A binder for this site on an ABM domain-containing protein from the PVC group has to deal with mixed chemistry. Acidic and polar side chains project from a helical surface right beside aliphatic and aromatic ones, and covering the nonpolar groups also takes water away from their charged neighbours.

The target sequence is: MIEIKTIAEFRVKGDQTEAFRSMLAGALVETRSFEGYKGVDIFEDQEKSVFYELSNWGSHSDYDRYLAWRTEQGIGDLLGPMLGGGFPEGFGVRKFEKADI

The starting binder is a 121-residue nanobody: EVQLVESGGGLVQAGGSLRLSCAASGRTSSIAVVGWFRQAPGKERTFVARIGWRSGRTYYADSVKGRFTISRDNAKNTVYLQMNSLKPEDTAIYYCAAIALLPDSRLKRYWGQGTQVTVSS

The predicted pose of the binder on its target:
Amino acid sequence: MIEIKTIAEFRVKGDQTEAFRSMLAGALVETRSFEGYKGVDIFEDQEKSVFYELSNWGSHSDYDRYLAWRTEQGIGDLLGPMLGGGFPEGFGVRKFEKADI
Amino acid sequence: EVQLVESGGGLVQAGGSLRLSCAASGRTSSIAVVGWFRQAPGKERTFVARIGWRSGRTYYADSVKGRFTISRDNAKNTVYLQMNSLKPEDTAIYYCAAIALLPDSRLKRYWGQGTQVTVSS
């Protein structure tokens, strides 16, 4: 098992940032209980209306299972109206393994 | 790539039934969820139902609960929408949609062409 970091990018419409913050805070309650979750930090570029979710997971498969679960739960229906490109195009994620430096 | 082909639409009397099919092909192992949306004339496309590709867990819009059933045939890579007790307000173009989880954890949505369902009173 290789612990990973994910960086998720949400390109939020300028007039939707308050709604997005509320949605994200609520969703994180469930995220913190999901198998393999290790932590999360949220960063905002207010000028560009972009949010970055930096999260840690126990493995690549733990995160993929989480993302699939969110997708079937309908997170796209909530996010679509809030994102500049809609869902999933206004959402991006990359997974990383820690470099040994 | 994922391709989706809908079938089963048509004209039906109120109170009747129809069964829609959505056949998936291509990289179907990457599919996370398949579902149905509908669009009435002059309206926005709205969620109807979806099923988790691996989990089989189902989700329905309130307006169709108890009347519509989504199901999946694993052997045929096909998703069905059984529509019972149809009403004139169910008239719409019904679209199959899938969301795939790509190897680098990117999500991609695919749409079918749509199939017309018309419910006459």

Numbering runs sequentially along each chain and follows no antibody scheme. All structures and binding outcomes here are computational estimates, and none has been measured.

In the starting model, the nanobody's CDR1 lies against target Ala68 and Glu72, while CDR2 faces target Glu72, Gln73 and Asp77. CDR3 covers the target's nonpolar Leu67, Phe87, Pro88 and Phe91 and reaches its Asp64 and Lys95. Each mutant is made from, and compared with, the current lead, initially this design.

The Arg50Gln mutant is predicted to bind far more loosely. Arg50, in CDR2, forms a salt bridge with target Asp77 and hydrogen-bonds to the backbone of target Glu72 and Gln73. Glutamine is shorter and neutral, so it cannot supply that ion pair, although the mutant gives no reliable docked structure to inspect.

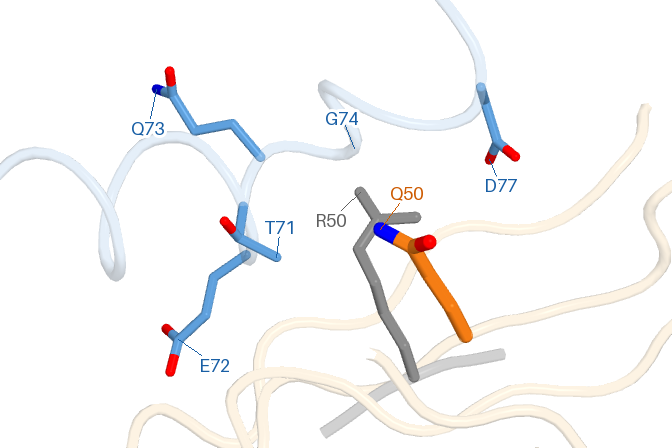
Arg50Gln is shown with the old side chain in gray, the new one in orange and target residues, including Glu72, Gln73 and Asp77, in blue. These views use one predicted model apiece and draw its polar contacts as dashes; the text goes by what most predictions agree on, which may be fewer bonds.

With Tyr59Lys, the binder is predicted to hold the target more firmly. The CDR2 tyrosine rests against target Glu72 and Gln73, hydrogen-bonding to the latter, whereas lysine forms a salt bridge with target Asp77. The neighbours adjust: binder Arg50 loses its hydrogen bonds to the target backbone, and the backbone of binder Ser55 gains one to target Glu72. Extra positive charge beside an acidic surface plausibly outweighs the losses. This becomes the current lead.

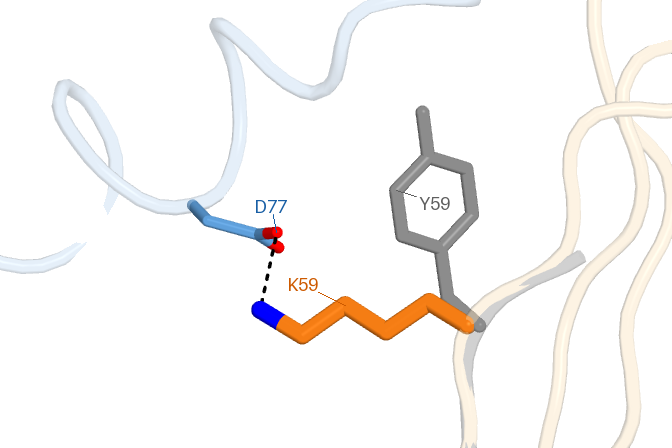
Tyr59Lys is shown beside target Asp77, with the old binder superposed on the new pose.

The computed affinity of Ala32His/Ser55Lys comes out about even with the current lead. In CDR1, histidine exchanges alanine's contact with target Thr71 for packing on target Ala68 and Glu72 and a hydrogen bond to Glu72. In CDR2, lysine gives up serine's hydrogen bonds to that same glutamate, which gains a salt bridge from binder Arg54. Gains and losses seem to cancel, and neither replacement is kept.

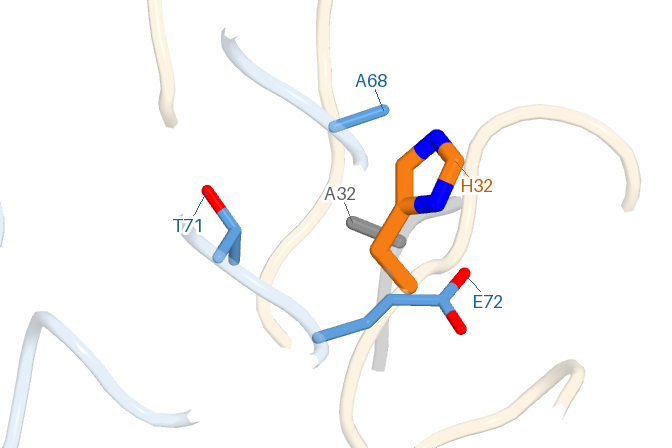
Ala32His is shown with target Ala68, Thr71 and Glu72.

Ile99Leu/Asp104Gly, in CDR3, is predicted to bind more loosely. Leucine retains isoleucine's contacts with target Thr71 and Phe87 and adds Pro88, while binder residue 104 only grazes the target in either form. The contacts do not explain the decline. Glycine may make the loop more flexible, but its effect cannot be separated from leucine's.

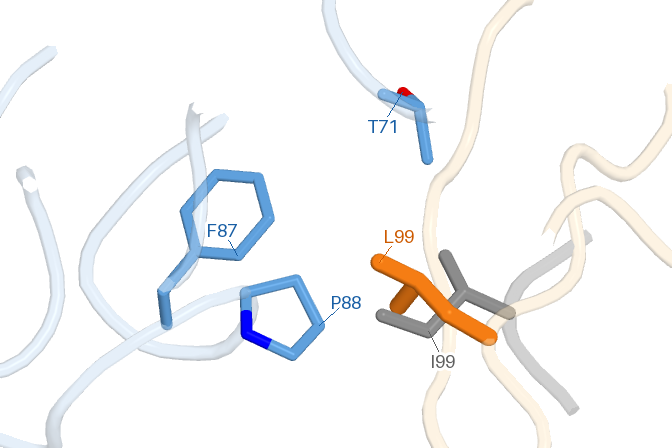
Ile99Leu is shown with target Thr71, Phe87 and Pro88.

With Gly52Tyr, the modelled hold on the target is far weaker. This CDR2 glycine sits just within reach of target Glu72, and the tyrosine mutant cannot be placed with confidence. There is probably no room for an aromatic ring here.

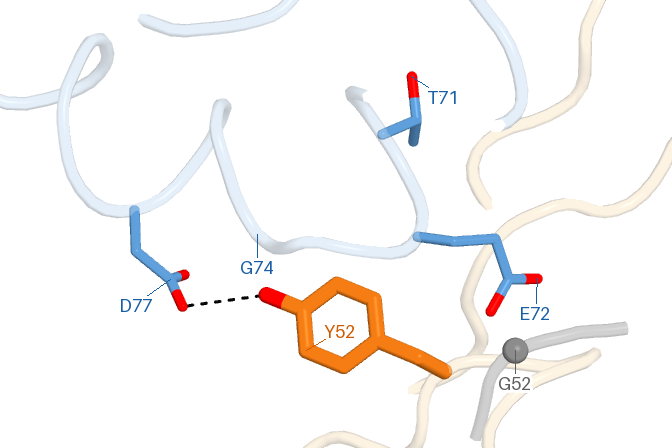
Gly52Tyr is shown with target Thr71, Glu72, Gly74 and Asp77.

The predicted affinity of Ala32Leu/Arg106Asn comes out ahead of the current lead. Leucine keeps the CDR1 contact with target Thr71 and extends to Ala68, about a helical turn away. In CDR3, arginine only brushes target Val93, whereas asparagine packs against it and hydrogen-bonds to its backbone, a natural role for a short amide beside a strand. Either replacement could be responsible, and both are carried forward.

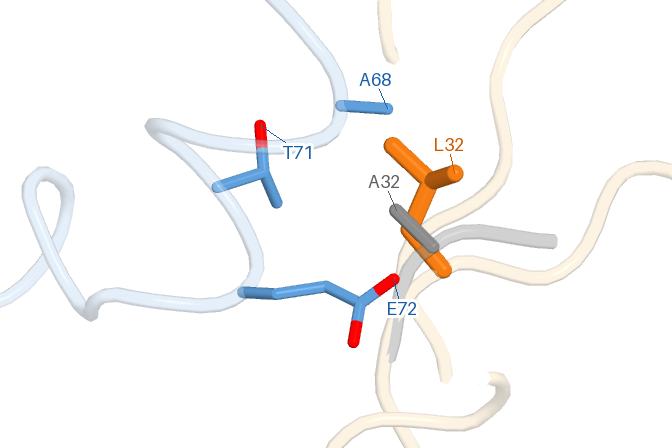
Ala32Leu is shown with target Ala68, Thr71 and Glu72.

Leu107Phe is expected to bind far more loosely. The CDR3 leucine nestles among target Leu67, Phe87 and Pro88, and phenylalanine touches these plus Thr71 and Phe91. Elsewhere, however, binder Lys59 loses its salt bridge, Asn106 its hydrogen bond and Val33 its contact with target Glu72. The larger ring seems to gain local packing at the expense of the overall fit.

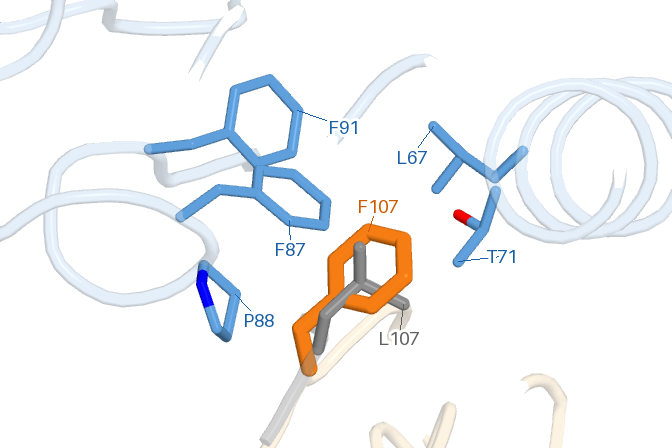
Leu107Phe is shown among target Leu67, Thr71, Phe87, Pro88 and Phe91.

With Arg54Glu/Leu107Asp, the binder is predicted to hold far less firmly. No dependable pose emerges, so any explanation rests on the current lead's structure. Aspartate would put a charge where leucine meets the target's nonpolar patch, and glutamate would bring negative charge to CDR2 near target Glu72. Both could be costly.

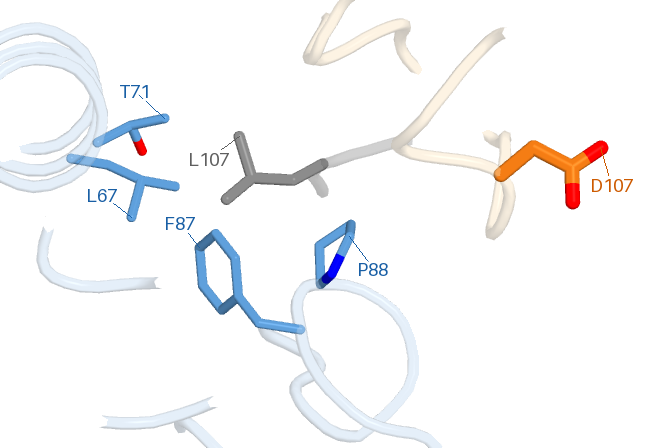
Leu107Asp is superposed on the earlier design's pose, with target Leu67, Thr71, Phe87 and Pro88.

The computed affinity of Arg54Glu/Ser105His falls far behind the current lead. In CDR3, histidine preserves serine's hydrogen bonds to target Asp64 and Lys95 but loses its contact with target Tyr63. Binder Glu54 makes no lasting contact, and the backbone of neighbouring Ser55 no longer bonds to target Glu72. Charge repulsion in CDR2, the bulk of histidine or both may be responsible.

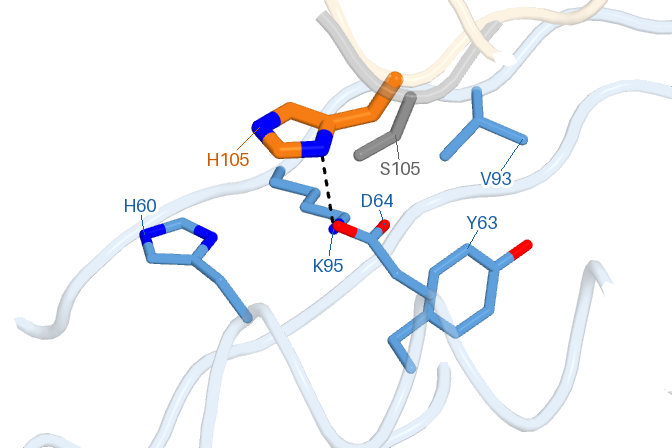
Ser105His is shown with target His60, Tyr63, Asp64, Val93 and Lys95.

Leu32Ser is predicted to bind more loosely. Serine still touches target Thr71 but no longer reaches Ala68, and a new hydrogen bond from binder Arg57 to target Gln73 apparently does not compensate. This single replacement suggests that leucine's nonpolar reach along the helix is useful.

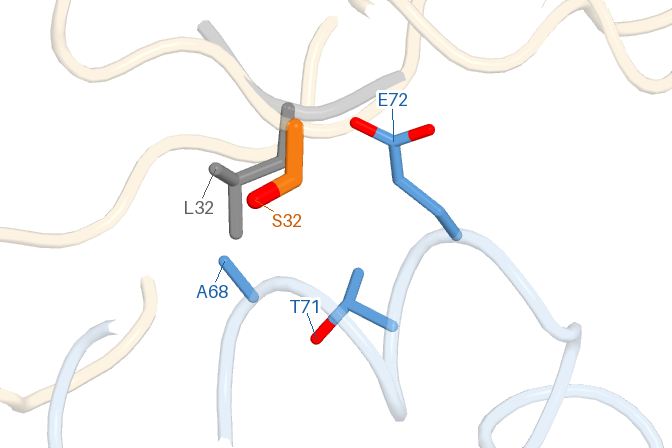
Leu32Ser is shown with target Ala68, Thr71 and Glu72.

With Ser55His/Ile99Gln, the modelled grip is far weaker. Histidine lies against target Glu72 without the hydrogen bonds that serine makes. Glutamine touches target Thr71 and Phe87, placing a polar side chain where isoleucine offers the aromatic ring a hydrocarbon surface. Binder Asn106 also loses its bond to the target backbone. Either replacement could account for the drop.

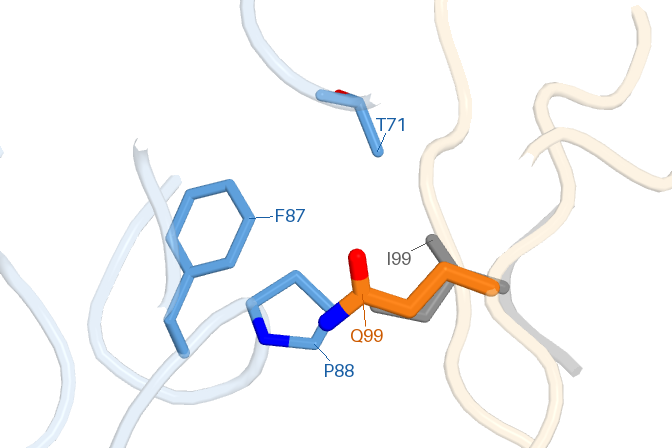
Ile99Gln is shown with target Thr71, Phe87 and Pro88.

Set against the current lead, Arg50Gln/Ser105Gln comes out far behind in predicted affinity. Binder Gln50 hydrogen-bonds to the backbone of target Glu72, but arginine's salt bridge to Asp77 is gone. Binder Gln105 leaves target Tyr63 and Asp64 for Arg94 and the Lys95 backbone, and binder Ile99 and Leu101 lose packing. The missing charge is a likely contributor, given the result for Arg50Gln alone.

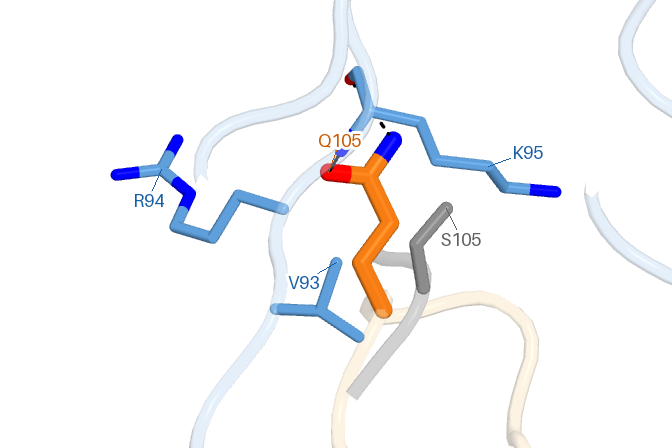
Ser105Gln is shown with target Val93, Arg94 and Lys95, with the old binder superposed on the new pose.

Arg50Gly/Arg57Tyr is predicted to bind far more loosely. Tyrosine settles against target Gln73, which the CDR2 arginine it replaces only skims, but glycine removes the bridge from binder position 50 to target Asp77. The binder shifts, and its Val33 loses target Thr71 and Glu72. This fits the idea that Arg50 anchors CDR2.

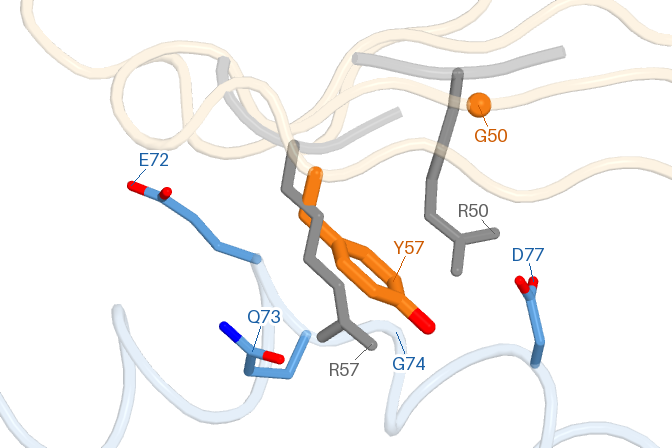
Arg50Gly/Arg57Tyr is shown with target Glu72, Gln73, Gly74 and Asp77.

With Arg54Tyr/Ser105Thr, the binder is expected to hold far less firmly. Tyrosine packs against target Glu72 and bonds to it through its own backbone. Threonine keeps serine's hydrogen bonds to target Asp64 and Lys95 and adds contact with Val93. These contacts do not account for so large a loss, which might reflect the removed positive charge or threonine's extra methyl group.

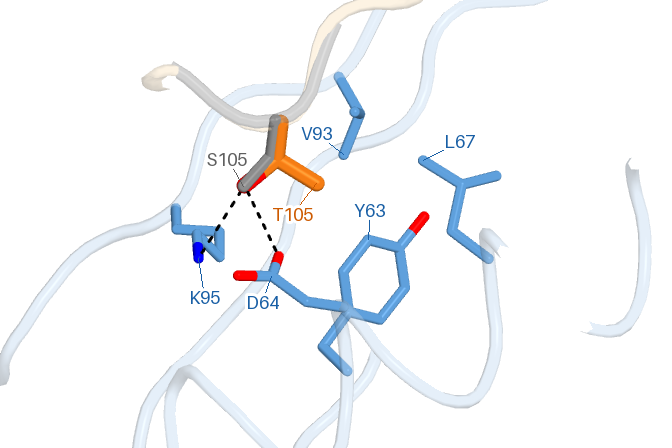
Ser105Thr is shown with target Tyr63, Asp64, Leu67, Val93 and Lys95.

The computed affinity of Arg57Leu/Leu101Met comes out ahead of the current lead. Binder residue 57 stays at the fringe, near target Glu72 and Gln73. In CDR3, leucine at 101 packs only against target Asp64, whereas methionine spans Asp64, Leu67 and Ala68. Its longer, flexible chain plausibly follows the helix better, though neither replacement is tested alone. Both pass into the current lead.

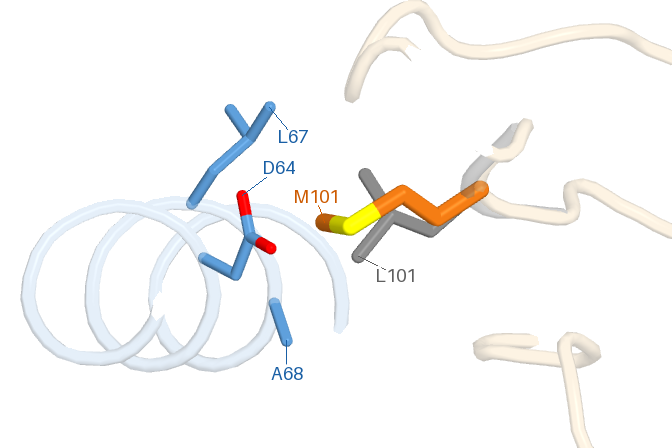
Leu101Met is shown with target Asp64, Leu67 and Ala68.

Arg50Asp/Arg54Glu is predicted to bind far more loosely. Binder Asp50 puts a carboxylate close to target Asp77, where arginine makes a salt bridge, and binder residue 54 loses the backbone hydrogen bond to target Glu72 that it has in the current lead. Repulsion from the acidic surface is the likely explanation.

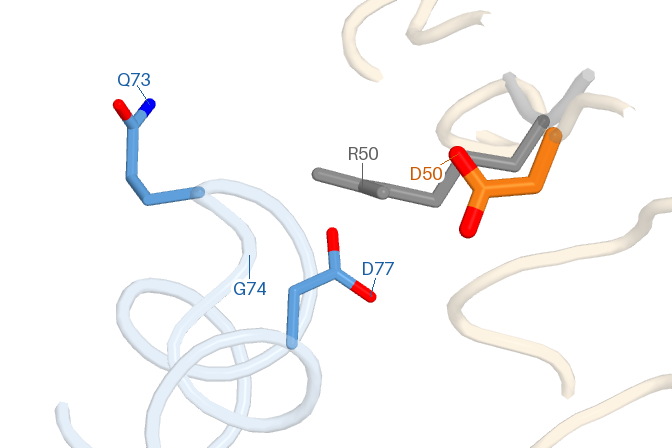
Arg50Asp is shown with target Gln73, Gly74 and Asp77.

The best design overall is Ala32Leu/Arg57Leu/Tyr59Lys/Leu101Met/Arg106Asn, which has a confidently modelled interface and is predicted to bind far better than the starting nanobody.

Its sequence is: EVQLVESGGGLVQAGGSLRLSCAASGRTSSILVVGWFRQAPGKERTFVARIGWRSGLTKYADSVKGRFTISRDNAKNTVYLQMNSLKPEDTAIYYCAAIAMLPDSNLKRYWGQGTQVTVSS

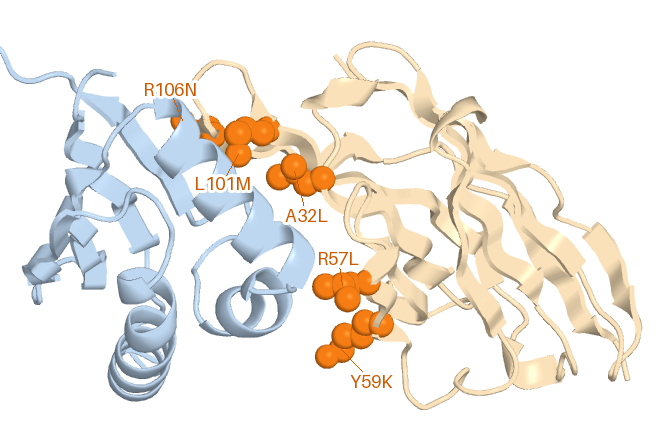
The whole final complex is shown with the target in pale blue, the binder in pale orange and the side chains that differ from the start as orange spheres.

Against this target, the predictions favor positive charge facing its Asp77, supplied by binder Arg50 and Lys59. Every mutant that removes Arg50 fares far worse. So does every mutant that removes binder Arg54, although that residue is never changed alone. The favored design uses compact polar side chains for hydrogen bonding: Ser55 to target Glu72, Ser105 to target Asp64 and Lys95, and Asn106 to the backbone of target Val93. The evidence for these comes only from paired replacements.

For packing, the predictions favor medium-sized nonpolar side chains on the binder: Leu32 and Met101 along the target helix, Ile99 against target Phe87, and Leu107 among target Leu67, Phe87 and Pro88. They argue against acidic residues at binder positions 50 and 54, a bulky ring in place of Gly52, and an aromatic or acidic side chain at 107. Added contact alone is a poor guide here, since a side chain can touch more of the target while polar interactions elsewhere are lost.